# Reshaping an antibody interface on MalR

The antibody Fv studied here covered a mixed surface on MalR, a putative regulatory protein from Fusobacterium mortiferum. Helices presented basic and aromatic side chains, and beside them lay strands joined by a proline-rich loop.

Target sequence: MIDLERKNKYKCSIEYTLSFMGGKWKPIILWHLGTEGIHRYGELKRKLDGITHKMLAQQLKELADDNLIIRKEYPQVPPKVEYSITEKGMGLMEILNLMHKWGQEN

Starting Fv: VH: QVQLVQSGAEVKKPGASVKVSCKASGYSFTFYGIHWVRQAPGQGLEWMGYIIFGEEEKNYHQNFKDRVTMTRDTSISTAYMELSRLRSDDTAVYYCARISVDAGVGWVFDPWGQGTTVTVSS VL: DIVMSQSPSSLSASVGDRVTITCKSSQSVYDEDDDIDLLAWYQQKPGKSPKLLIYWASYLESGVPDRFSGSGSGTDFTLTISSLQPEDFATYYCQQSRSGVTFGQGTKLEIK

Every structure and every verdict on binding below came from computation, and none was measured. Binder residues are marked VH or VL, and numbering runs sequentially along each chain rather than by an antibody scheme. Each design was built on and compared with the baseline, the best design so far, and its changes were carried forward only if it came out ahead.

## 1. VL D31Y and VL W56E

With VL D31Y in CDR-L1 and VL W56E in CDR-L2, predicted affinity fell sharply. The aspartate had rested against target P78, and the tryptophan against target Y41 and H53. The altered Fv could not be placed reliably, so its contacts were unknown. Glutamate may have been a poor partner for those rings, but the bulkier tyrosine could also have been responsible.

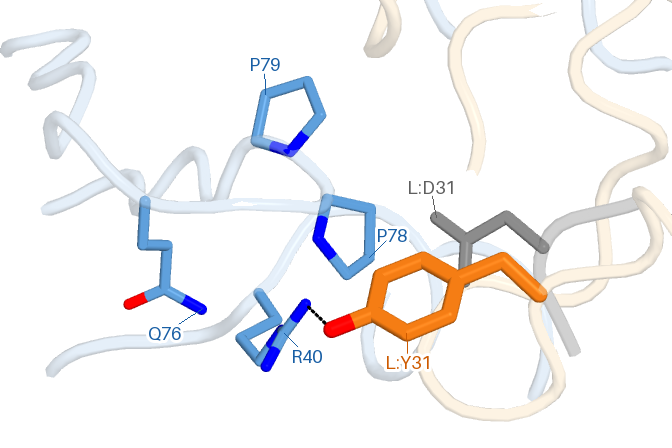
VL D31Y near target R40, Q76, P78 and P79, with the old side chain gray, the new one orange and target residues blue. Here and below, any dashes link polar atoms that lie close in one sampled model; the text counts only contacts that most of the models share.

## 2. VH W107L and VL S97M

Combining VH W107L in CDR-H3 with VL S97M in CDR-L3 put the design behind in the prediction. Both original residues had faced target P79, the tryptophan packing against it and the serine only grazing it. No dependable model of the complex emerged. A long methionine might have crowded the proline loop, although its effect could not be separated from the leucine's.

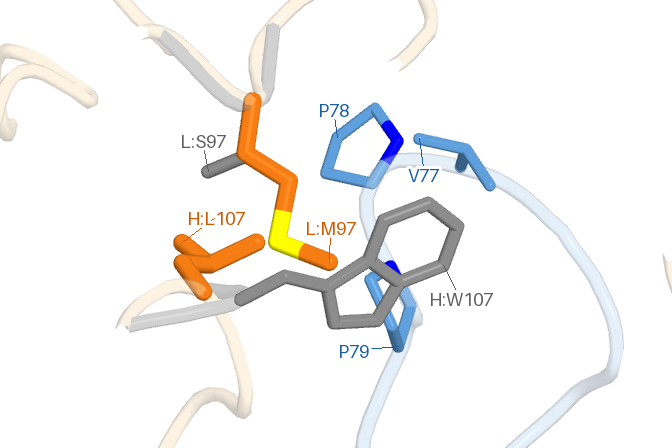
VH W107L and VL S97M near target V77, P78 and P79, with the old binder laid onto the new pose.

## 3. VL D34N and VL R98N

The design carrying VL D34N in CDR-L1 and VL R98N in CDR-L3 probably came out behind in the prediction. VL N34 kept the packing against target Y41 and the hydrogen bond to the G42 backbone, and added a backbone hydrogen bond to target H53. Being neutral, it lost the salt bridge with target R40. VL N98 only brushed target V77 and P78, whereas arginine had packed against the proline. Either loss could have mattered.

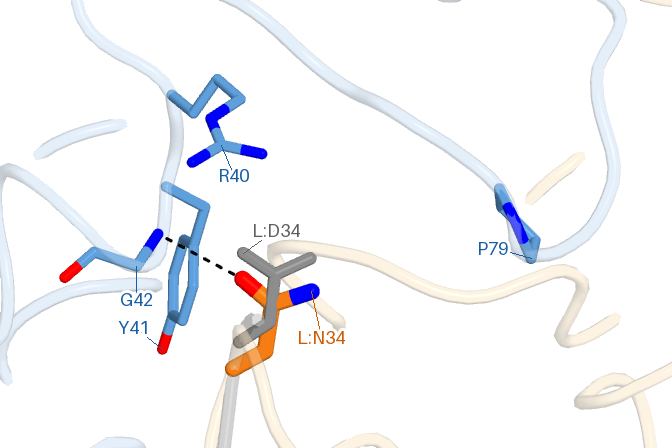
VL D34N beside target R40, Y41 and G42.

## 4. VH I52F and VH W107Y

VH I52F in CDR-H2 and VH W107Y left predicted affinity about where it was. The phenylalanine lay against target K72 and E73, whereas isoleucine had met E73 and Y74. Tyrosine preserved the tryptophan's contact with target P79. Aromatic faces commonly pair well with proline rings, and the smaller one appeared sufficient here.

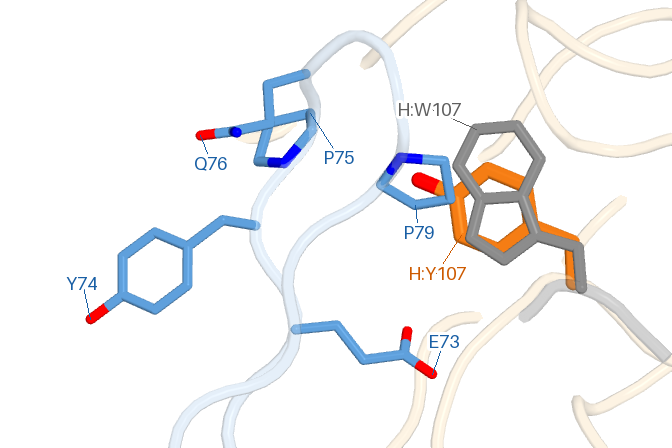
VH W107Y with target E73, Y74, P75, Q76 and P79.

## 5. VH G104Y, VH V105I and VL L38F

This design joined VH G104Y and VH V105I in CDR-H3 to VL L38F in CDR-L1, and came out far behind in the prediction. In the baseline, the glycine backbone hydrogen-bonded to target Y83, the valine sat against target Y41 and V81, and the leucine skimmed target P78 and P79. All three residues grew, making crowding plausible, but there was no trustworthy placement to confirm it.

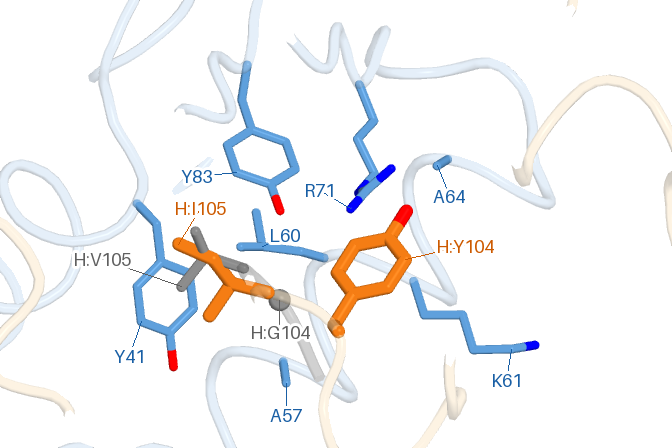
VH G104Y and VH V105I among target Y41, A57, L60, K61, R71 and Y83.

## 6. VH G33K and VH V101A

After VH G33K in CDR-H1 and VH V101A in CDR-H3, the prediction was roughly level with the baseline. The glycine's backbone hydrogen bond to target E73 gave way to a marginal contact, while alanine still touched target K61 as valine had. Neither that bond nor the valine's bulk seemed essential, though a new backbone hydrogen bond from VH G104 to target R71 may have compensated.

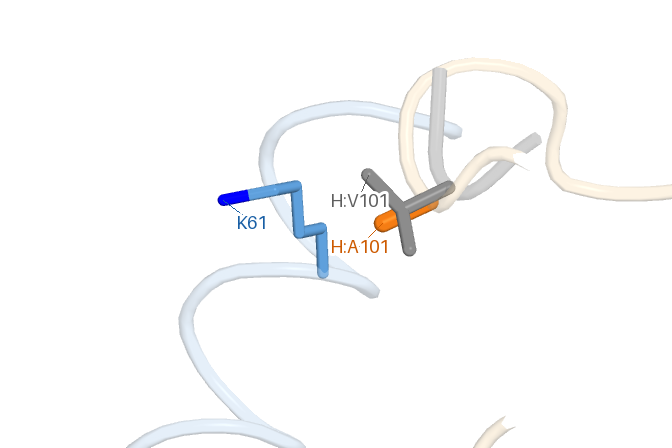
VH V101A next to target K61.

## 7. VH V105Y and VL W56Y

Predicted affinity fell when VH V105Y was paired with VL W56Y. Both original side chains had leaned on target Y41, with the valine also reaching target V81 and the tryptophan target H53. Reshaping two neighbours of the same ring may have spoiled the fit, but the new complex was too uncertain to show how.

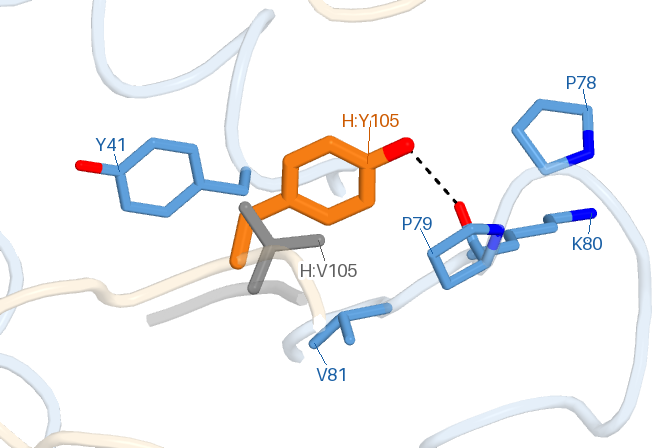
VH V105Y near target Y41, P79, K80 and V81.

## 8. VH I99P and VL R98L

With VH I99P in CDR-H3 and VL R98L, predicted affinity probably fell. The isoleucine had only grazed target R71 and E73, and proline grazed E73 alone. Leucine retained the arginine's packing against target P78. These contacts did not explain a decline, although proline's restricted backbone might have disturbed CDR-H3.

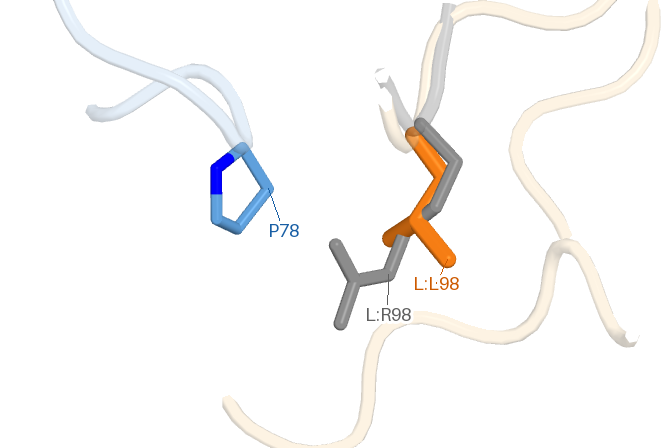
VL R98L beside target P78.

## 9. VL W56V and VL R98F

VL W56V together with VL R98F produced a near tie in the prediction. Valine gave up the tryptophan's contacts with target Y41 and H53, while phenylalanine took over the packing against target P78. The tryptophan was therefore dispensable in this combination. An aromatic ring against proline, or new packing of VH F31 against target I70 and R71, may have offset its loss.

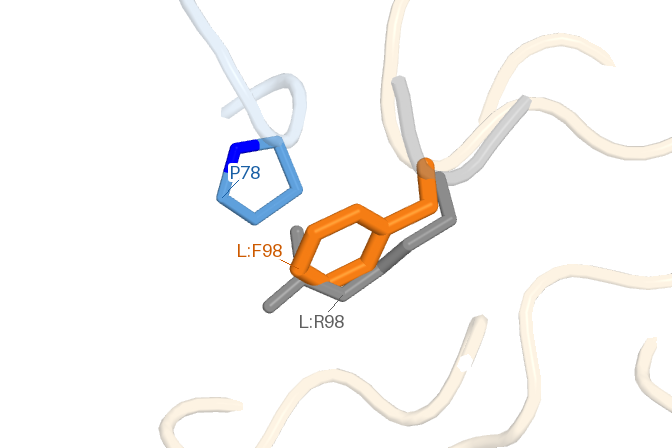
VL R98F beside target P78.

## 10. VH V101E and VL D33E

With VH V101E and the CDR-L1 change VL D33E, predicted affinity rose. VH E101 kept the packing against target K61 and added a salt bridge to it, despite approaching the negatively charged target D65. VL E33 still lay against target R40 and made a backbone hydrogen bond to target R46, but lost the aspartate's salt bridge with R40.

The new charge pair was the likelier benefit, though neither change was tested alone. Both entered the baseline.

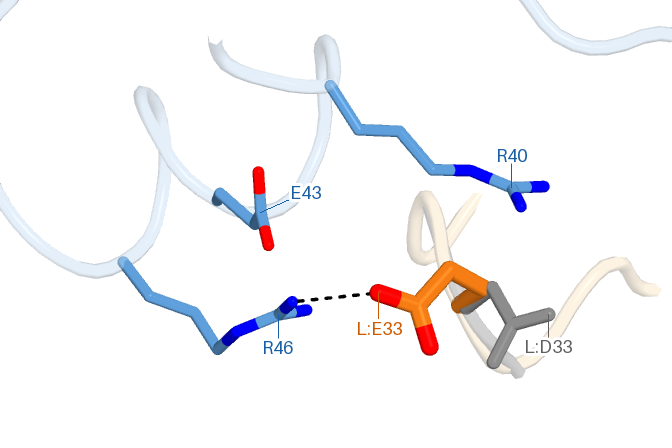
VL D33E among target R40, E43 and R46.

## 11. VH E56F and VL E33D

VH E56F in CDR-H2 and the reversion VL E33D made little difference to predicted affinity. Phenylalanine settled against target P75, which glutamate had scarcely reached, and aspartate restored the salt bridge with target R40. Losses elsewhere, including VH V105 against target Y41, may have cancelled these gains. Either acid seemed acceptable at VL 33, and the baseline kept glutamate.

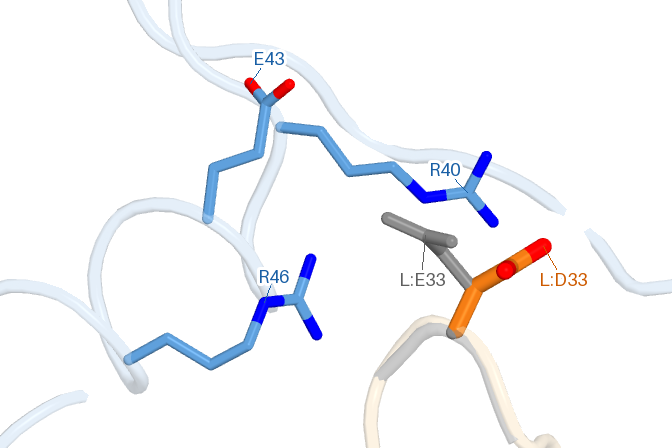
VL E33D among target R40, E43 and R46.

## 12. VH F53N and VH G104Y

A design with VH F53N in CDR-H2 and VH G104Y came out behind in the prediction. Asparagine lost the phenylalanine's faint contact with target E73. Tyrosine pressed against target L60, K61, R71 and Y83, and its backbone hydrogen bond went to R71 instead of Y83. Meanwhile, VH V105 lost contact with target V81.

Both designs containing this tyrosine had fared poorly, suggesting that it was too large despite its added contacts, though it never appeared alone.

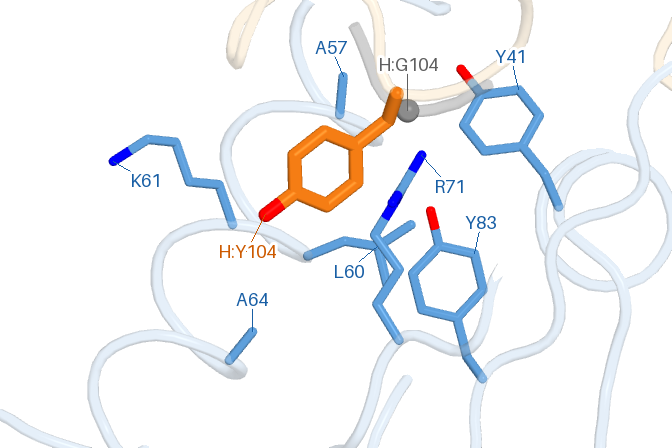
VH G104Y among target L60, K61, R71 and Y83.

## 13. VH I99F and VL E33Q

Following VH I99F and VL E33Q, predicted affinity fell steeply. Phenylalanine packed against target R71, which isoleucine had merely brushed, and glutamine preserved the glutamate's contacts with target R40 and R46. Elsewhere, VH G33 lost its bond to target E73, and VL Y59 left target K54. The contacts did not readily explain so large a fall. Removing a negative charge near two arginines and enlarging a CDR-H3 residue were both possible causes.

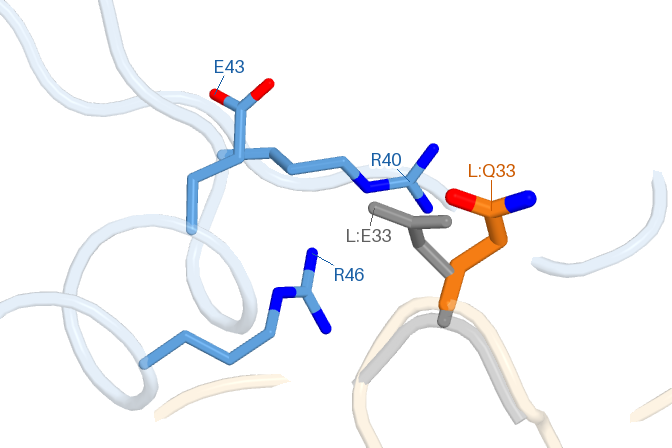
VL E33Q among target R40, E43 and R46.

## 14. VH G104A and VL D35E

Pairing VH G104A with VL D35E in CDR-L1 brought the design out ahead in the prediction. Alanine nestled against target Y41 and A57, and the backbone hydrogen bond moved from target Y83 to R71. VL E35 kept its backbone bond to target H53 and also reached target R46, packing against it and forming a salt bridge.

Each change added just one carbon, plausibly filling a small gap in one case and extending a charge's reach in the other. Both were carried forward.

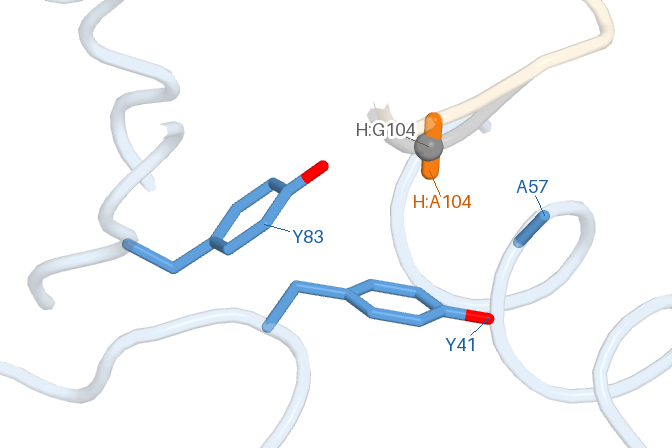
VH G104A with target Y41, A57 and Y83.

## 15. VH W107L and VL E35D

Predicted affinity held about steady with VH W107L and the reversion VL E35D, so the baseline stood. Leucine maintained the contact with target P79. Aspartate kept the backbone bond to target H53 but no longer reached R46, while VH Y50 and VH N59 gained hydrogen bonds to the target backbone around P75.

The R46 salt bridge thus appeared replaceable. The tolerated leucine also cast suspicion on VL S97M in design 2, although the backgrounds differed.

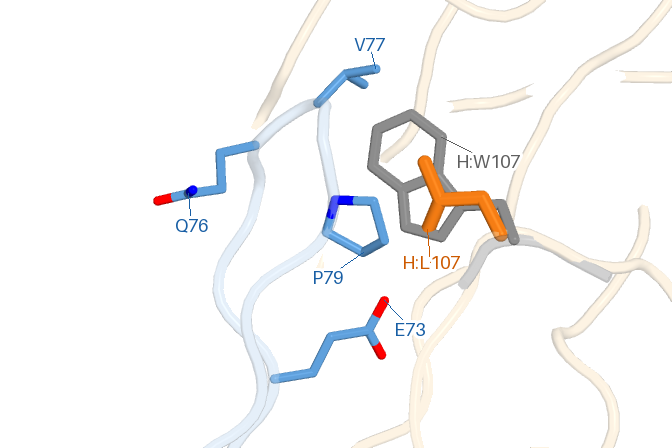
VH W107L near target E73, Q76, V77 and P79.

## 16. VL D34E and VL Y59N

VL D34E and the CDR-L2 change VL Y59N left the design behind in the prediction. Glutamate retained the salt bridge with target R40 and the bond to the G42 backbone, but lost the packing against target Y41. Asparagine made no lasting contact where tyrosine had covered target H53 and K54, and VL E35 also lost its bond to that histidine. Reduced packing at either changed position could have accounted for the result.

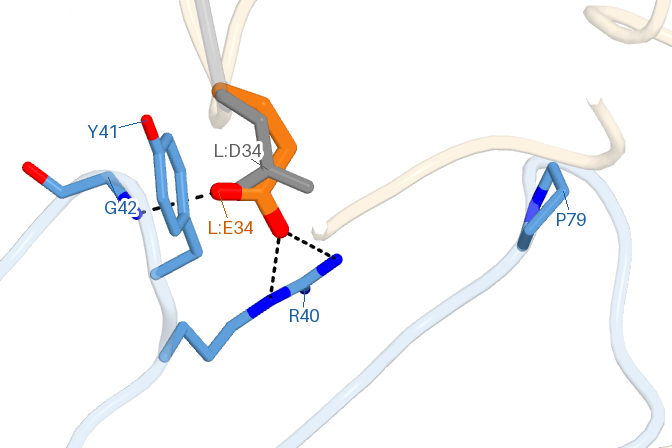
VL D34E beside target R40, Y41 and G42.

## 17. VH E55N, VH W107Y and VL Y59I

When VH E55N in CDR-H2 was combined with VH W107Y and VL Y59I, predicted affinity rose. VH 55 had no consistent target contact before or after. Tyrosine preserved the packing against target P79, and isoleucine held target K54 while giving up H53. Elsewhere, VL D31 gained packing against target P78, and VL I36 against target Y41. The benefit may have been indirect, and no single change could be credited. All three were kept.

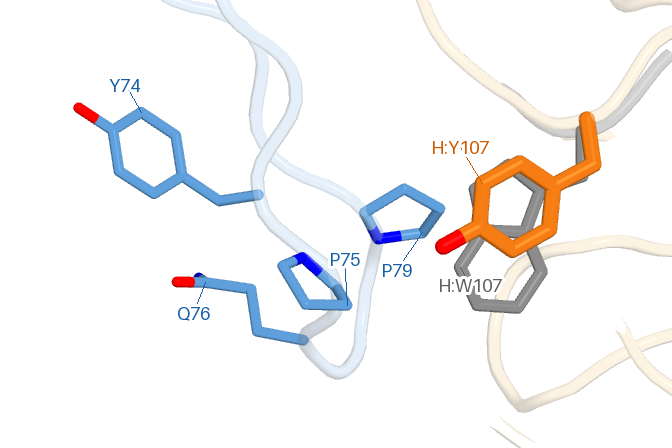
VH W107Y near target Y74, P75, Q76 and P79.

## The resulting Fv

Design 17 was the best overall and came out far ahead of the start in the prediction, with a moderately confident modelled interface. It carried E55N, V101E, G104A and W107Y in VH, and D33E, D35E and Y59I in VL.

Final Fv: VH: QVQLVQSGAEVKKPGASVKVSCKASGYSFTFYGIHWVRQAPGQGLEWMGYIIFGNEEKNYHQNFKDRVTMTRDTSISTAYMELSRLRSDDTAVYYCARISEDAAVGYVFDPWGQGTTVTVSS VL: DIVMSQSPSSLSASVGDRVTITCKSSQSVYDEEDEIDLLAWYQQKPGKSPKLLIYWASILESGVPDRFSGSGSGTDFTLTISSLQPEDFATYYCQQSRSGVTFGQGTKLEIK

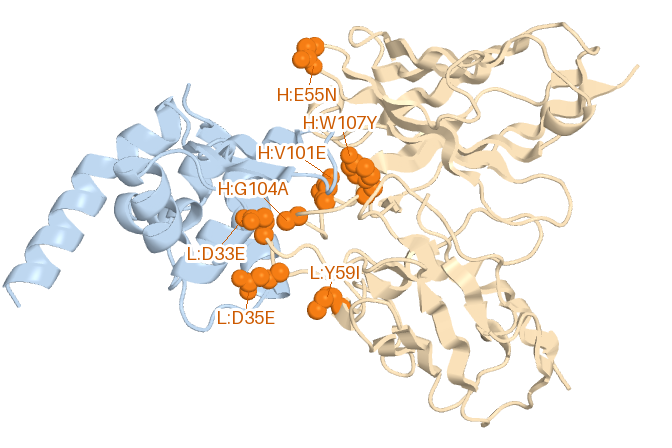
The whole final complex, with the target pale blue, the binder pale orange and side chains that differ from the start as orange spheres.

## What MalR wants from a binder

The predictions favored acidic side chains facing the target's basic residues. VL D31, E33 and D34 gathered around target R40, VL E35 paired with target R46, and VH E101 paired with target K61. Either acid appeared workable at VL 33 and VL 35, whereas the best designs kept aspartate at VL 34.

They also favored compact hydrophobic residues around target Y41, supplied by VH A104, VH V105 and VL I36, alongside the ring of VL W56. Nearby, VL I59 offered a nonpolar surface to target K54. On the proline loop, VH Y50, I52 and E57 covered target P75, and VL D31 and R98 covered target P78. Against target P79, VH 107 accepted tryptophan, tyrosine or leucine.

The predictions argued against tyrosine at VH 104, larger residues at VH 105, proline or phenylalanine at VH 99, glutamate at VL 56, and neutral amides at VL 33, 34 or 59. Because changes always came in groups, these cautions remain inferences. Overall, the computed interface favored complementary charge and closely fitting side chains over added bulk.